Q: A lysine in a loop of the target, a bacterial GntR family transcriptional regulator, sits where the heavy and light chains of an antibody Fv meet.

The target is: MIKFKLDPKTGIPFYRQIIDQIKFGIASGNLKTGEQLPTVRSLAVDLKVNLNTIAKAYKELEIQNVLETHQGTGTFINENKIKISAKERAQKLGEICNEFSSIAYSYGFTIDEIIDQLQNQK

The starting design is: VH: EVQLQQSGAELVRPGALVKLSCKASGFNFPELVMHWVKQRPEQGLEWIGWIYAEYNYKIYDPRFRGKASITADTSSNTAYLQLSSLTSEDAAVYYCATGEDPDKELLEYWGQGTTLTVSA VL: DIQMTQSPSSLFASLGGKVTITCKASQDVYKYVAWFQHKPGKGPRLLIHYANKLEPGIPSRFSGSGSGRDYSFSISNLEPEDIATYYCLQDQLIYTFGGGTKLEIK

How should I read the substitutions?

A: Every structure and binding outcome here is computed, not measured. Each step is compared with the template, the best design so far. Numbering runs sequentially along each chain. Antibody residues are labelled heavy or light; the rest, like that lysine, Lys83, are the target's.

Q: Heavy Tyr57 in CDR-H2 hydrogen-bonds to Arg89 and rests against it, Ala90 and Leu93. Does heavy Tyr57→Leu at least match the template?

A: No, it is predicted to fall far short, and no reliable pose emerges. Leucine lacks both the ring and the hydroxyl, so hydrophobicity alone is probably insufficient here.

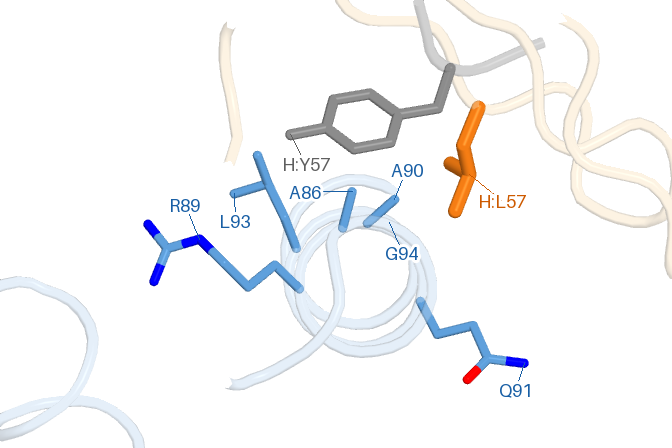
Heavy Tyr57→Leu, with the old side chain gray, the new one orange, and target residues including Arg89, Ala90 and Leu93 blue. These views use one predicted model apiece and draw its polar contacts as dashes; the discussion ignores those that don't recur across predictions.

Q: Heavy Tyr52 lies against Lys87 and Ala90, while heavy Pro102 and Asp103 in CDR-H3 graze Ser85. Which way does affinity move with heavy Tyr52→Asp, Pro102→Arg and Asp103→Tyr?

A: Sharply downward in the prediction, with no trustworthy placement. Losing aromatic packing or loosening CDR-H3 could be responsible, but this step cannot separate them.

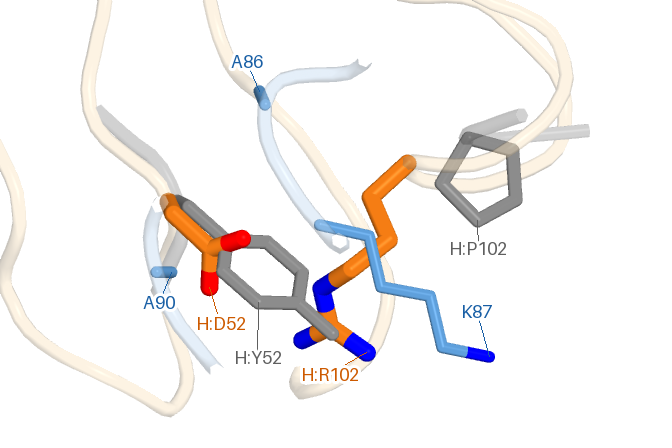
Heavy Tyr52→Asp and Pro102→Arg, laid onto the template's pose near Ala86, Lys87 and Ala90.

Q: Light Leu93 in CDR-L3 leans on Arg89. What is expected of light Leu93→Pro?

A: Probably diminished binding. The pose is uncertain, but proline may reach the arginine less well or distort the loop's backbone.

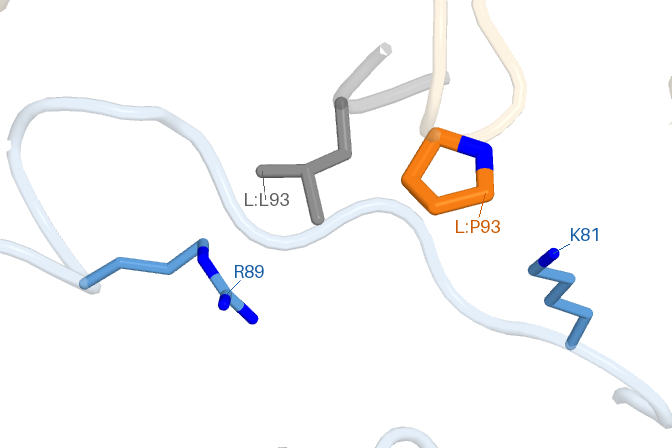
Light Leu93→Pro, shown with the target's Lys81 and Arg89.

Q: Heavy Tyr55 touches Ala90 and Gln91. Heavy Glu105 salt-bridges to Lys83, contacts Ser85 and hydrogen-bonds to Ala86's backbone, while heavy Leu107 has no lasting contact. Do heavy Tyr55→Leu, Glu105→Arg and Leu107→Met together clear the template's bar?

A: Yes, they are predicted to surpass it by far, and all three enter the template. Heavy Leu55 keeps the Ala90 contact, and heavy Met107 has no steady partner. Heavy Arg105 lies along Lys83 and hydrogen-bonds to Ile84's backbone.

Trading a salt bridge for neighbouring positive charges looks unfavorable. Arginine's long chain and hydrogen-bond donors may compensate by fitting the target's loop, but no single substitution can take the credit.

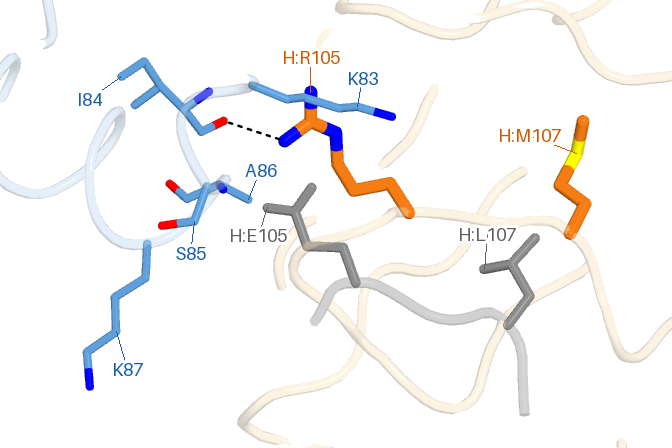
Heavy Glu105→Arg and Leu107→Met, with the target from Lys83 to Lys87.

Q: In this template, heavy Asp103 contacts Ser85, light Tyr50 hydrogen-bonds to Asn80, and light Asp91 makes a backbone hydrogen bond with Lys83. Where does affinity go with heavy Asp103→Glu, light Tyr50→Ile and light Asp91→Gly?

A: Computed affinity drops steeply, leaving no dependable pose. Isoleucine cannot replace tyrosine's hydrogen bond, and glycine may slacken CDR-L3, though the individual effects are unknown.

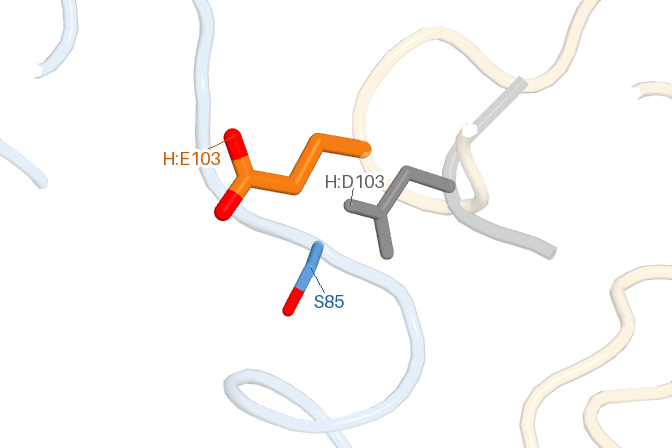
Heavy Asp103→Glu beside the target's Ser85.

Q: Light Tyr32 in CDR-L1 hydrogen-bonds to Lys81's backbone and presses against Lys83. What should I expect from light Tyr32→Glu, along with light Tyr50→Phe at Asn80 and light Leu93→Ile at Arg89?

A: Much weaker predicted binding, without a convincing pose. An acid near lysines sounds attractive, but it may not repay the lost ring. The missing hydroxyl at light 50 and altered branching at light 93 could also contribute.

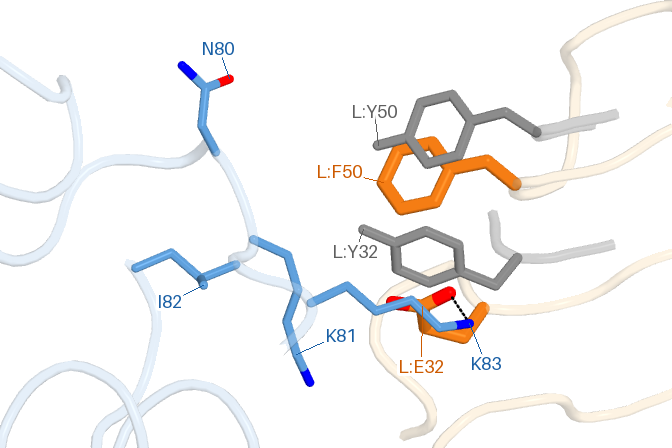
Light Tyr32→Glu and Tyr50→Phe, with the target's loop from Asn80 to Lys83.

Q: Heavy Trp50 sits against Ala86. Is heavy Trp50→Lys at least as good as the template?

A: No, it is modelled as far worse and cannot be placed reliably. The broad indole probably gives alanine's methyl group a nonpolar surface that a flexible, charged lysine cannot supply.

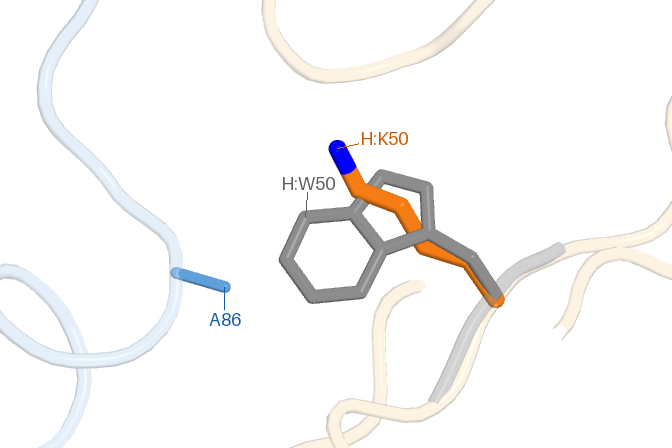
Heavy Trp50→Lys, laid onto the template's pose beside Ala86.

Q: Light Gln92 in CDR-L3 only brushes Lys81 and Lys83. In which direction does light Gln92→Glu move affinity?

A: Upward, by the prediction, and the substitution joins the template. Light Glu92 forms a salt bridge with Lys81. Glutamate is nearly glutamine's shape, so it likely adds attraction without disturbing the surrounding packing.

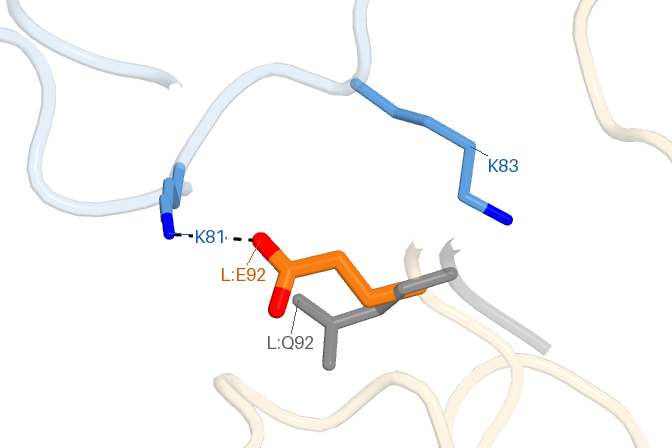
Light Gln92→Glu with the target's Lys81 and Lys83.

Q: Heavy Trp50 meets Ala86, heavy Tyr57 meets Arg89 and Ala90, and light Leu93 also touches Arg89. What is the outlook for heavy Trp50→Met, heavy Tyr57→Met and light Leu93→Glu?

A: Binding is expected to be greatly diminished, and the pose is unresolved. Flexible methionines probably replace the rings poorly, and any attraction between glutamate and Arg89 apparently fails to compensate.

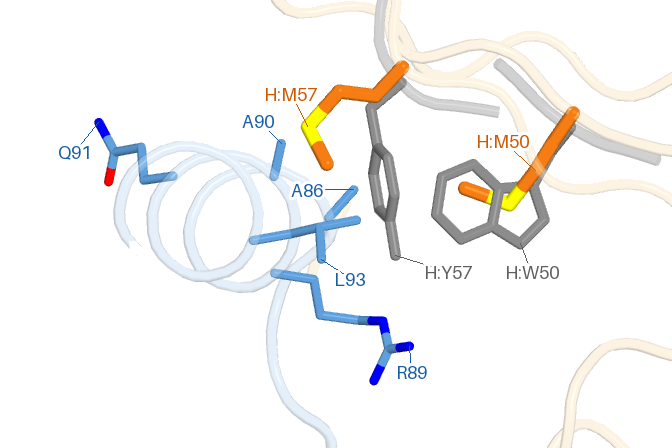
Heavy Tyr57→Met and Trp50→Met, laid onto the template's pose near Ala86, Arg89 and Ala90.

Q: Heavy Leu55 touches Ala90, heavy Arg105 engages Lys83 and Ile84, and heavy Glu100 has no persistent contact. Do heavy Leu55→Tyr, Glu100→Asp and Arg105→Asp measure up to the template?

A: No, predicted binding falls short. Heavy Tyr55 regains Gln91, while heavy Asp105 contacts Ser85 and Ala86, hydrogen-bonding to the latter's backbone. Elsewhere, heavy Glu31 gains a salt bridge with Lys87, heavy Val33 meets Ala86, and heavy Tyr52 shifts from Ala86 to Ala90.

These gains do not explain the decline. The arrangement resembles the starting one, which suggests that heavy Leu55, heavy Arg105 or both matter.

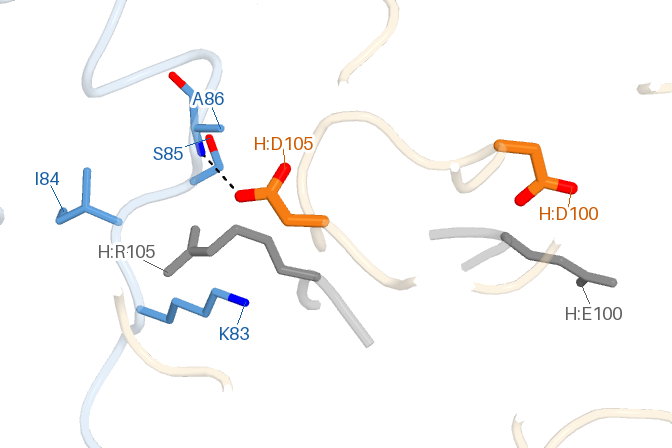
Heavy Arg105→Asp and Glu100→Asp, with the target from Lys83 to Ala86.

Q: Heavy Tyr57 still hydrogen-bonds to Arg89 and lies against it and Ala90. How does affinity shift with heavy Tyr57→Phe?

A: Downward, as modelled. The ring keeps both contacts and also reaches Leu93, but the hydrogen bond disappears. Only the hydroxyl is removed, so that bond probably contributes.

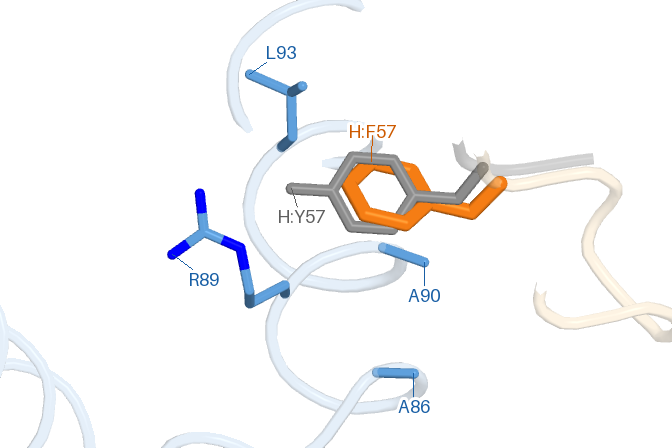
Heavy Tyr57→Phe among the target's Ala86, Arg89, Ala90 and Leu93.

Q: Heavy Tyr52 rests on Ala86 and Lys87. What is the likely result of heavy Tyr52→Asp alone?

A: Severely diminished predicted binding, with no credible pose. Short, charged aspartate presumably cannot cover the helix as the ring does, even with Lys87 nearby. This substitution may also account for the earlier loss when it comes with others.

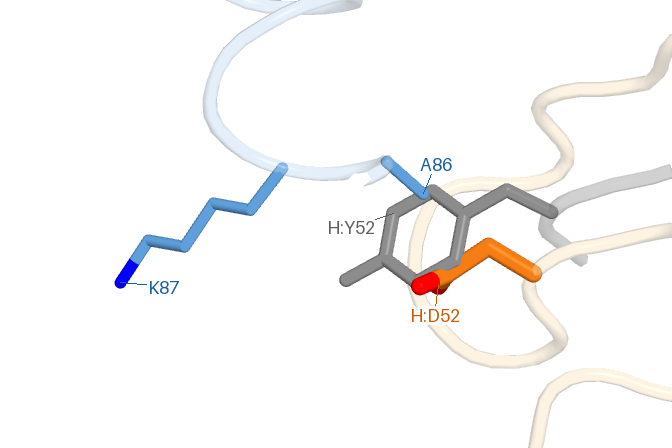
Heavy Tyr52→Asp beside the target's Ala86 and Lys87.

Q: Heavy Tyr57 holds Arg89, heavy Ile59 just skims it, and light Tyr30 lies against Lys81. Do heavy Tyr57→Arg, heavy Ile59→Pro and light Tyr30→Asp keep pace with the template?

A: No, the variant is predicted to trail far behind, with no settled placement. Arginine may repel Arg89, proline may strain the backbone, and aspartate gives up a ring against Lys81.

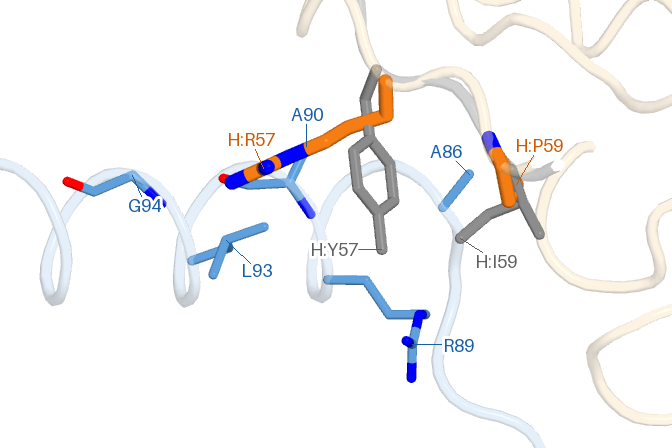
Heavy Tyr57→Arg and Ile59→Pro, laid onto the template's pose near Arg89, Ala90 and Leu93.

Q: Heavy Lys104 makes a backbone hydrogen bond with Lys83, while heavy Tyr57 and light Leu93 share Arg89. Where do heavy Tyr57→Asn, heavy Lys104→Tyr and light Leu93→Val take affinity?

A: Far downward in the prediction, and the contacts cannot be read reliably. Two shorter side chains plausibly leave Arg89 poorly supported, though the new heavy Tyr104 could also interfere.

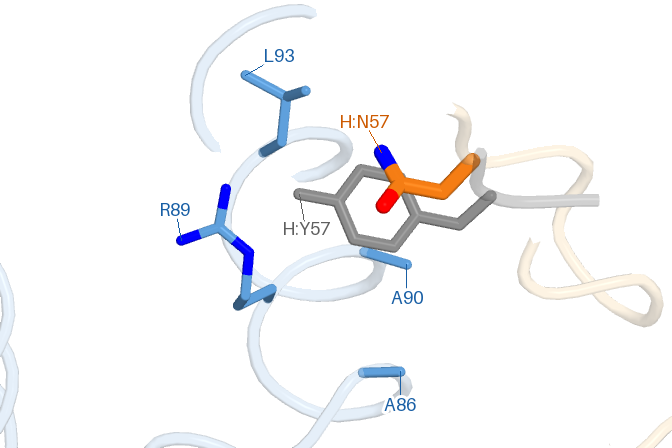
Heavy Tyr57→Asn with the target's Ala86, Arg89, Ala90 and Leu93.

Q: Which design comes out best overall?

A: The one carrying heavy Tyr55→Leu, Glu105→Arg and Leu107→Met, plus light Gln92→Glu. Its predicted binding is far better than the starting design's, and its interface is modelled with moderate confidence.

Its sequence is: VH: EVQLQQSGAELVRPGALVKLSCKASGFNFPELVMHWVKQRPEQGLEWIGWIYAELNYKIYDPRFRGKASITADTSSNTAYLQLSSLTSEDAAVYYCATGEDPDKRLMEYWGQGTTLTVSA VL: DIQMTQSPSSLFASLGGKVTITCKASQDVYKYVAWFQHKPGKGPRLLIHYANKLEPGIPSRFSGSGSGRDYSFSISNLEPEDIATYYCLQDELIYTFGGGTKLEIK

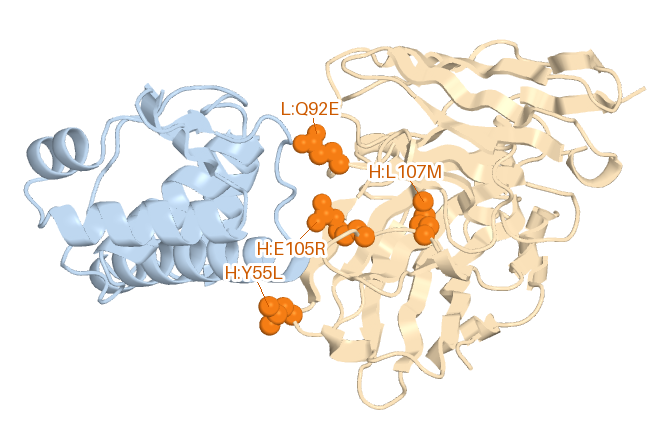
The whole final complex, with the target pale blue, the antibody pale orange and the substituted side chains as orange spheres.

Q: What does this target want from a binder?

A: Against its helix, the predictions favor aromatic surfaces: heavy Trp50 and Tyr52 around Ala86, and heavy Tyr57 offering both ring and hydroxyl to Arg89, with light Leu93 alongside.

At its loop, they favor an acid at light 92 for Lys81. Light Tyr30 and Tyr32 lie against the lysines there, though neither is changed alone. Heavy Leu55, Arg105 and Met107 are favored as a group, with the arginine reaching the loop's backbone.

They disfavor proline at light 93 and trading contact rings for charged or smaller side chains. Although the site is positively charged, the one acid that helps on its own replaces a lightly engaged residue of similar shape.